Student: The site has an arginine on a helix, with both acidic and basic binder residues gathered around it. The target is a bacterial DUF5615 domain-containing protein, with this sequence: MRVLFDQGTPAPLREHLPGCEVRTAFEMGWSRLKNGELLAMADHDFDVLVTTDQNLRYQQNLTGRKTALLILPTTSWPRLRSRVADIAAALGGMKAGDYLELP

The binder is a nanobody, numbered sequentially rather than by an antibody scheme, and starts as: QVQLQESGGGLVQAGGSLRLSCAASGRTFLVPSMGWFRQAPGKEREFVAAVDLKSGSTYYADSVKGRFTISRDNAKNTVFLQMNSLKPEDTAVYYCAGIKRITGLENDELYSYWGKGTQVTVSS

Tutor: That is the target's Arg57. All the structures and effects on binding here are computed, and none has been tested by experiment. Each variant makes one substitution in the binder and is compared with the incumbent, the best design so far.

Student: Suppose I say lysine 54 to asparagine, in CDR2, impairs recognition of the target. True?

Tutor: True, recognition is predicted to suffer. Lys54 lies against the target's Arg57, despite their like charges, and forms a salt bridge with its Glu101. Asparagine keeps only a hydrogen bond to Glu101, probably a poor exchange for the charge pair.

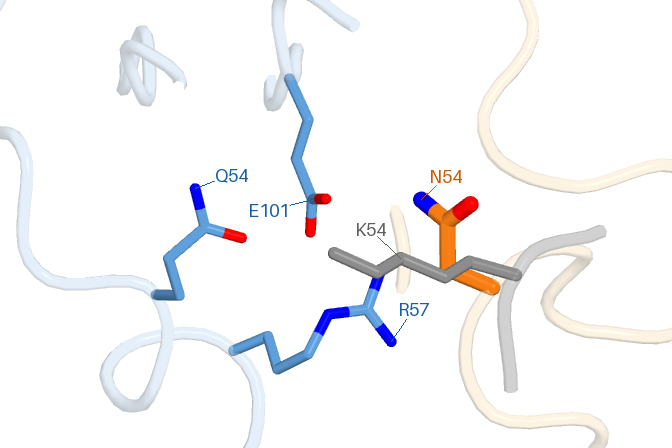
Lysine 54 to asparagine near the target's Arg57 and Glu101, with the old side chain gray, the new one orange and target residues blue. In every panel, a dashed line is a polar contact in that particular model; some don't hold up in repeat predictions, and the text doesn't count them.

Student: I'm worried aspartate 52 to tryptophan might wreck binding. Should I be?

Tutor: Yes, binding is predicted to worsen sharply. Asp52 in CDR2 forms a salt bridge with the target's Arg57, whereas the variant finds no reliable placement on the target. A bulky, neutral ring presumably suits this charged spot badly.

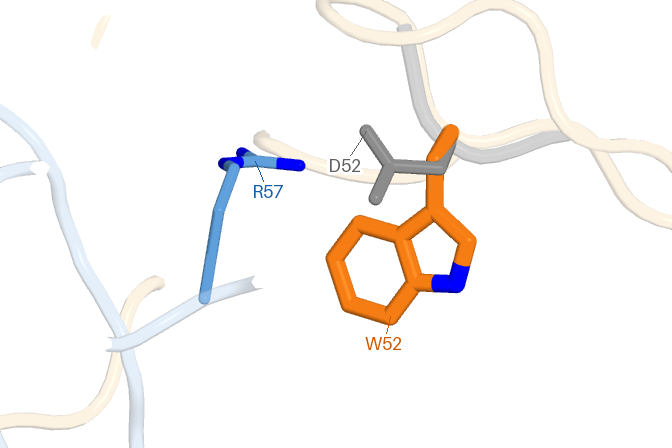
Aspartate 52 to tryptophan, laid onto the incumbent's pose beside the target's Arg57.

Student: Is the binder worse than the incumbent after leucine 30 to tyrosine?

Tutor: No, it is expected to bind about the same. Either side chain at this CDR1 position rests on the target's Ala90. Tyrosine also reaches the target's Leu100, while the binder's Pro32 shifts from there to the target's Tyr99. The exchange appears even, so leucine stays.

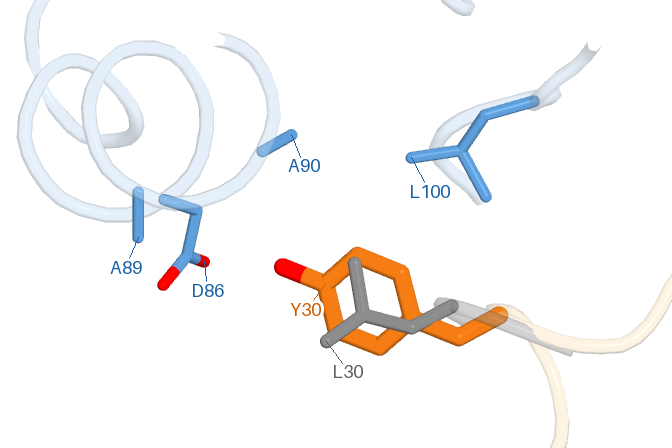
Leucine 30 to tyrosine near the target's Ala90 and Leu100.

Student: Would serine 55 to glutamate likely compromise the binder's hold?

Tutor: Unlikely; the modelled hold tightens. Ser55 in CDR2 only grazes the target's Arg57, but the longer glutamate lies against its Tyr58 and hydrogen-bonds to it. Elsewhere, the binder's Arg27 gains a salt bridge with the target's Asp86, and its Arg101 bonds to the backbone of the target's Ala96. Extra reach and an acid near Arg57 plausibly both help. This becomes the incumbent.

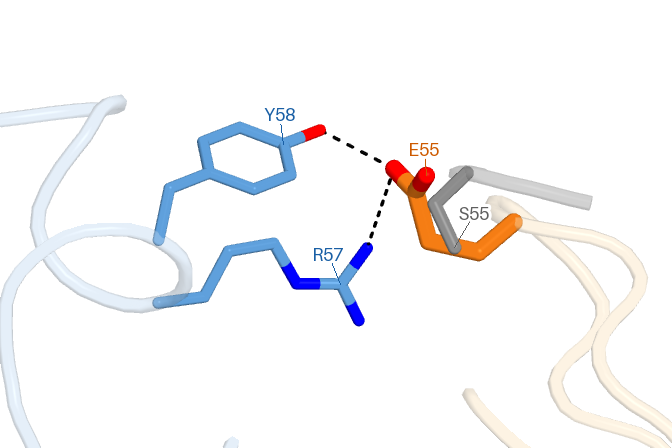
Serine 55 to glutamate beside the target's Arg57 and Tyr58.

Student: Phenylalanine 29 to methionine would impair recognition. Is that so?

Tutor: It is, and the predicted loss is large. Phe29 in CDR1 nestles against the target's Asp86, Leu102 and Pro103. With methionine, no dependable complex emerges. Both are hydrophobic, so the flat, rigid ring may be what matters.

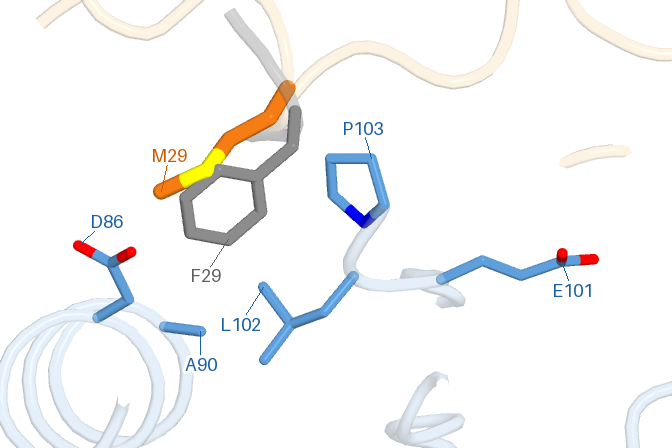
Phenylalanine 29 to methionine near the target's Asp86, Leu102 and Pro103.

Student: Should I worry that arginine 101 to asparagine might ruin binding?

Tutor: No, it seems to leave predicted binding alone. Arg101 in CDR3 lies along the target's Gly97 and Asp98 and hydrogen-bonds to its Ala96 backbone. Asparagine bonds to the Gly97 backbone instead and still touches Asp98. The binder's Glu109 also gains a backbone hydrogen bond to the target's Lys95. A neutral side chain can apparently serve here, but the incumbent keeps arginine.

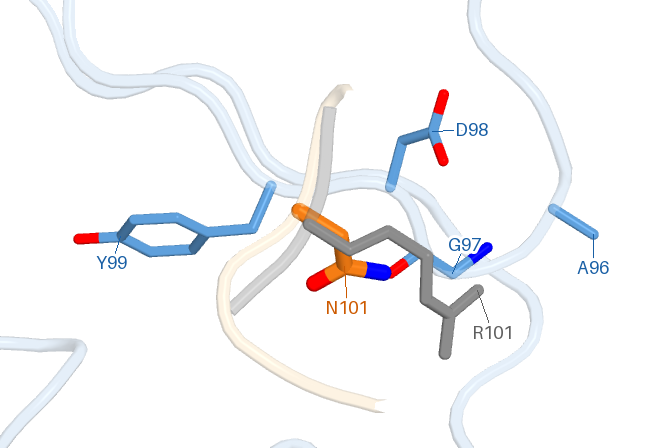
Arginine 101 to asparagine beside the target's Ala96, Gly97 and Asp98.

Student: Does isoleucine 102 to tyrosine make a worse binder than the incumbent?

Tutor: No, computed binding is about equal. Ile102 in CDR3 sits against the target's Arg57, Leu62 and Tyr99, and tyrosine keeps only Tyr99. The binder also loses Asp52's salt bridge to Arg57 and Glu55's hydrogen bond to Tyr58. New contacts may compensate: its Leu30 reaches the target's Ala89, and its Lys100 bonds to the target's backbone at Ala90 and Gly92. Isoleucine stays.

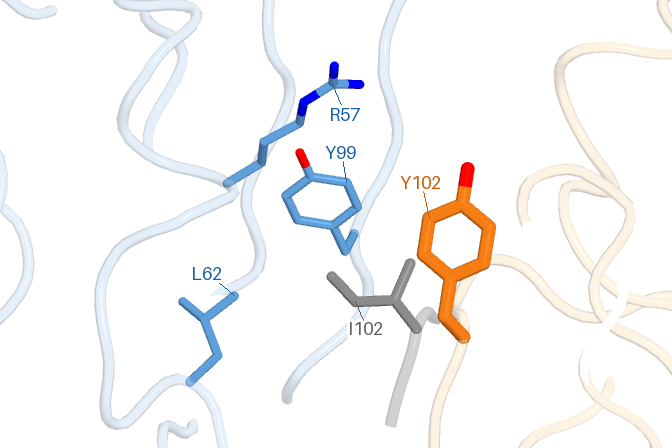
Isoleucine 102 to tyrosine among the target's Arg57, Leu62 and Tyr99.

Student: Is lysine 100 to tyrosine likely to compromise the hold?

Tutor: Yes, severely, by prediction. Lys100 in CDR3 runs across the target's Asp98 and Leu100, hydrogen-bonds to its Gly93 backbone, and pairs main chain to main chain with its Tyr99. The variant has no convincing docked position. A stiff ring probably cannot follow the path of that slender, amine-tipped chain.

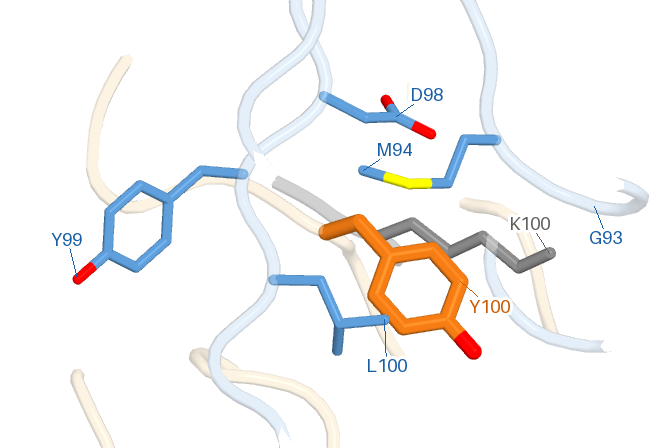
Lysine 100 to tyrosine near the target's Gly93, Asp98, Tyr99 and Leu100.

Student: True or false: arginine 101 to serine would impair recognition.

Tutor: True, modelled recognition weakens. Serine merely brushes the target's Gly97, Asp98 and Tyr99, and arginine's bond to the Ala96 backbone goes unreplaced. The binder's Lys100 also loses contact with Asp98. Serine seems too short to bond to this loop as arginine and asparagine do.

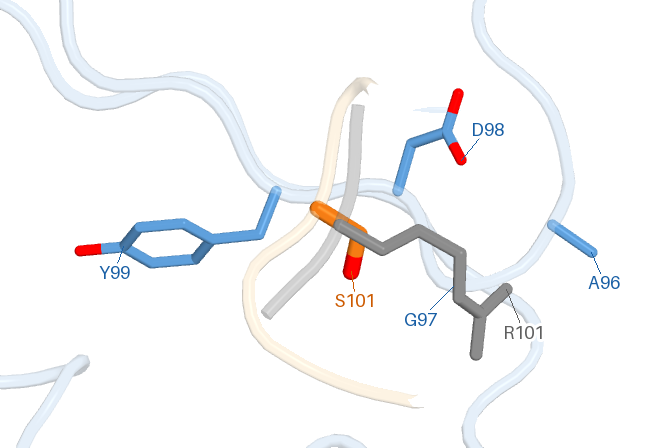
Arginine 101 to serine beside the target's Ala96, Gly97, Asp98 and Tyr99.

Student: I fear serine 112 to aspartate might wreck binding. Do I have reason to?

Tutor: No, it is predicted to enhance it. Ser112 in CDR3 hardly meets the target's Lys95, whereas aspartate forms a salt bridge with it. That attraction apparently outweighs repulsion from the target's nearby Asp98. The new incumbent carries Glu55 and Asp112.

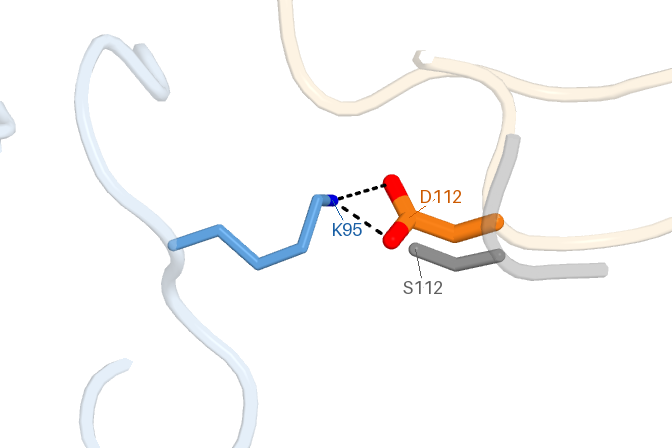
Serine 112 to aspartate beside the target's Lys95.

Student: Does the binder fall behind the incumbent after asparagine 107 to proline?

Tutor: Yes, it is expected to bind far worse, and no credible complex forms. Asn107 has no lasting contact with the target, so contacts don't explain this. Proline restricts the backbone and may distort CDR3.

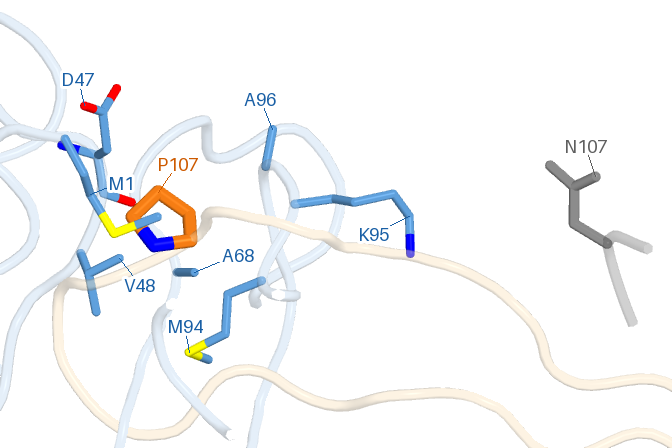
Asparagine 107 to proline, laid onto the incumbent's pose, with the target's Met94, Lys95 and Ala96 among the residues drawn.

Student: Would lysine 54 to arginine likely loosen the hold?

Tutor: Yes, the computed hold is much weaker. Arginine keeps the salt bridge to the target's Glu101, still touches its Arg57, and adds a hydrogen bond to its Tyr99. But in the incumbent both Asp52 and Glu55 form salt bridges with Arg57, and these vanish, as does the contact of the binder's Ile102 with it. The larger charged group probably disturbs that cluster.

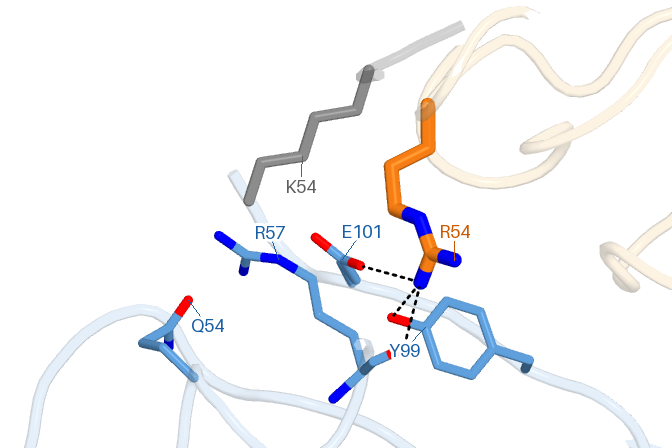
Lysine 54 to arginine among the target's Arg57, Tyr99 and Glu101.

Student: My claim is that phenylalanine 29 to arginine impairs recognition. True?

Tutor: True, predicted recognition drops steeply, and the variant's placement is uncertain. Arginine might in principle pair with the target's Asp86, but it gives up the ring that lies against Leu102 and Pro103. As with methionine, a flexible chain seems a poor replacement.

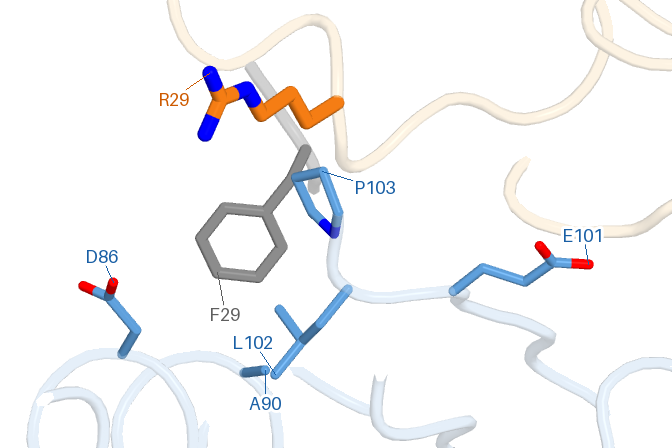
Phenylalanine 29 to arginine near the target's Asp86, Leu102 and Pro103.

Student: I'm uneasy that threonine 103 to serine might spoil binding. Should I be?

Tutor: No, modelled binding is about unchanged. Both residues at this CDR3 position only skim the target's Thr63, so the methyl group probably contributes little. Threonine stays.

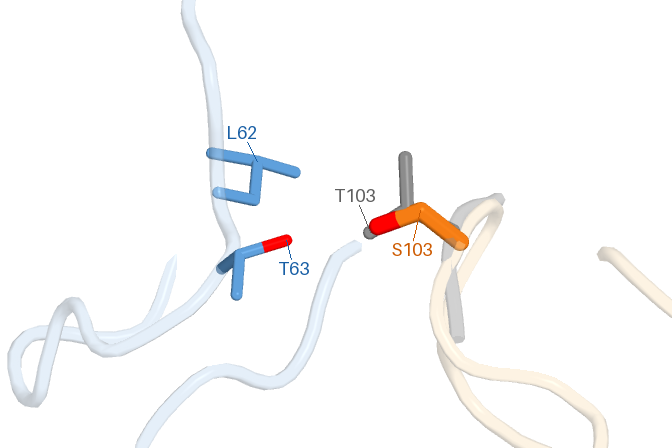
Threonine 103 to serine near the target's Leu62 and Thr63.

Student: Is the binder poorer than the incumbent after arginine 101 to leucine?

Tutor: Yes, far poorer by prediction, with no trustworthy pose. In this incumbent, Arg101 bonds to the target's Ala96 backbone, touches its Gly97 and forms a salt bridge with its Asp98. Leucine's side chain offers neither charge nor hydrogen bonds. Taken with asparagine and serine, this suggests the position needs a polar group that reaches the loop.

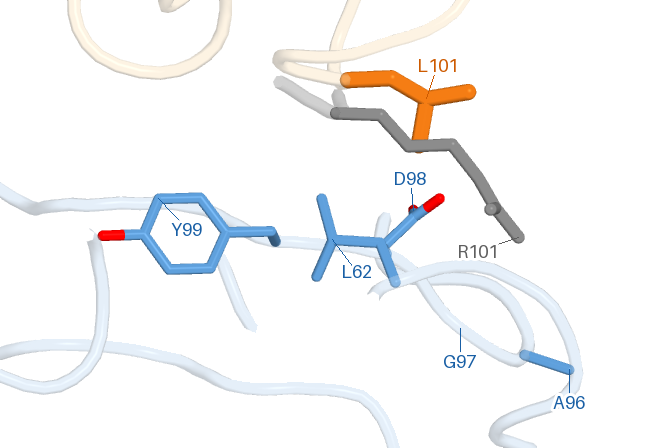
Arginine 101 to leucine beside the target's Ala96, Gly97 and Asp98.

Student: Would lysine 54 to aspartate be likely to compromise the hold?

Tutor: Yes, it is predicted to weaken greatly. Aspartate replaces the like-charge encounter with the target's Arg57 with a salt bridge, but gives up the bridge to its Glu101. The binder's Glu55 also loses its bridge to Arg57, and its Arg101 the bridge to Asp98. Another acid may simply compete for Arg57 while repelling Glu101.

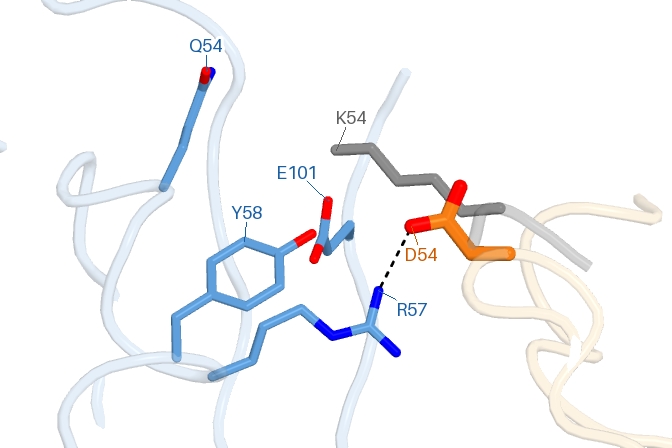
Lysine 54 to aspartate near the target's Arg57 and Glu101.

Student: Aspartate 52 to glutamate would impair recognition. Is that true?

Tutor: Not true; recognition is predicted to improve. Both acids form a salt bridge with the target's Arg57, so the contacts alone don't explain the gain. The longer side chain may allow better geometry. This becomes the incumbent.

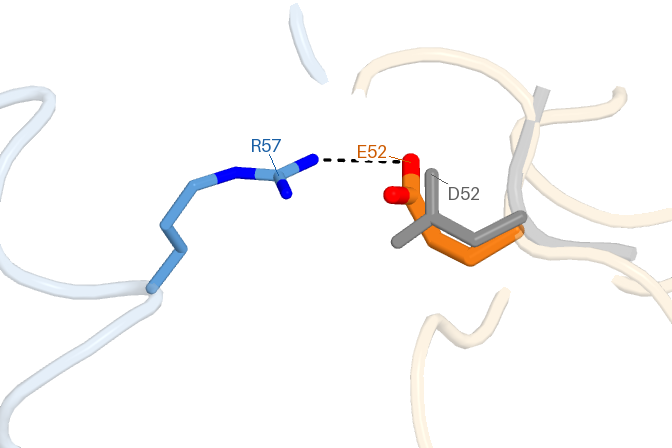
Aspartate 52 to glutamate beside the target's Arg57.

Student: Which design comes out best overall?

Tutor: The one carrying Glu52, Glu55 and Asp112. Its interface is modelled with confidence, and it is predicted to bind far better than the starting design. Its sequence is: QVQLQESGGGLVQAGGSLRLSCAASGRTFLVPSMGWFRQAPGKEREFVAAVELKEGSTYYADSVKGRFTISRDNAKNTVFLQMNSLKPEDTAVYYCAGIKRITGLENDELYDYWGKGTQVTVSS

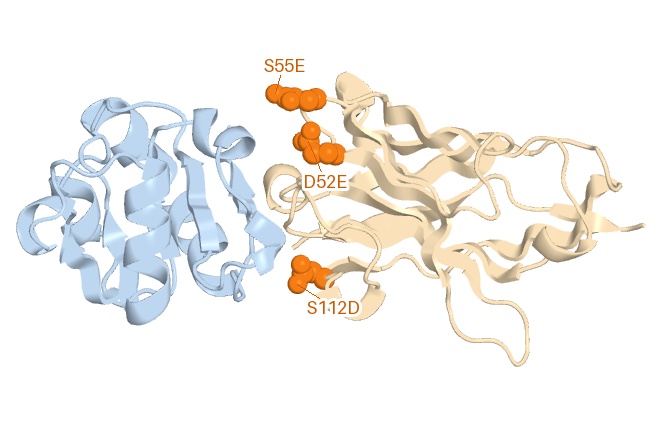
The final complex, with the target pale blue, the binder pale orange and side chains that differ from the start as orange spheres.

Student: So what does this target want from a binder?

Tutor: The predictions favor acids facing its basic residues: glutamates at binder positions 52 and 55 for the target's Arg57, with Glu55 also engaging Tyr58, and aspartate at 112 for its Lys95. At 54 they favor lysine, which reaches the target's Glu101 while sparing the cluster around Arg57.

They also favor phenylalanine at 29 against the target's Leu102 and Pro103, lysine at 100 along its strand at Tyr99, and arginine or asparagine at 101 to hydrogen-bond to the neighboring loop. Binder positions 30, 102 and 103 tolerate the substitutions tried, without benefit.

They count against bulky rings at 52 and 100, methionine or arginine at 29, serine or leucine at 101, proline at 107, and asparagine, aspartate or even arginine at 54.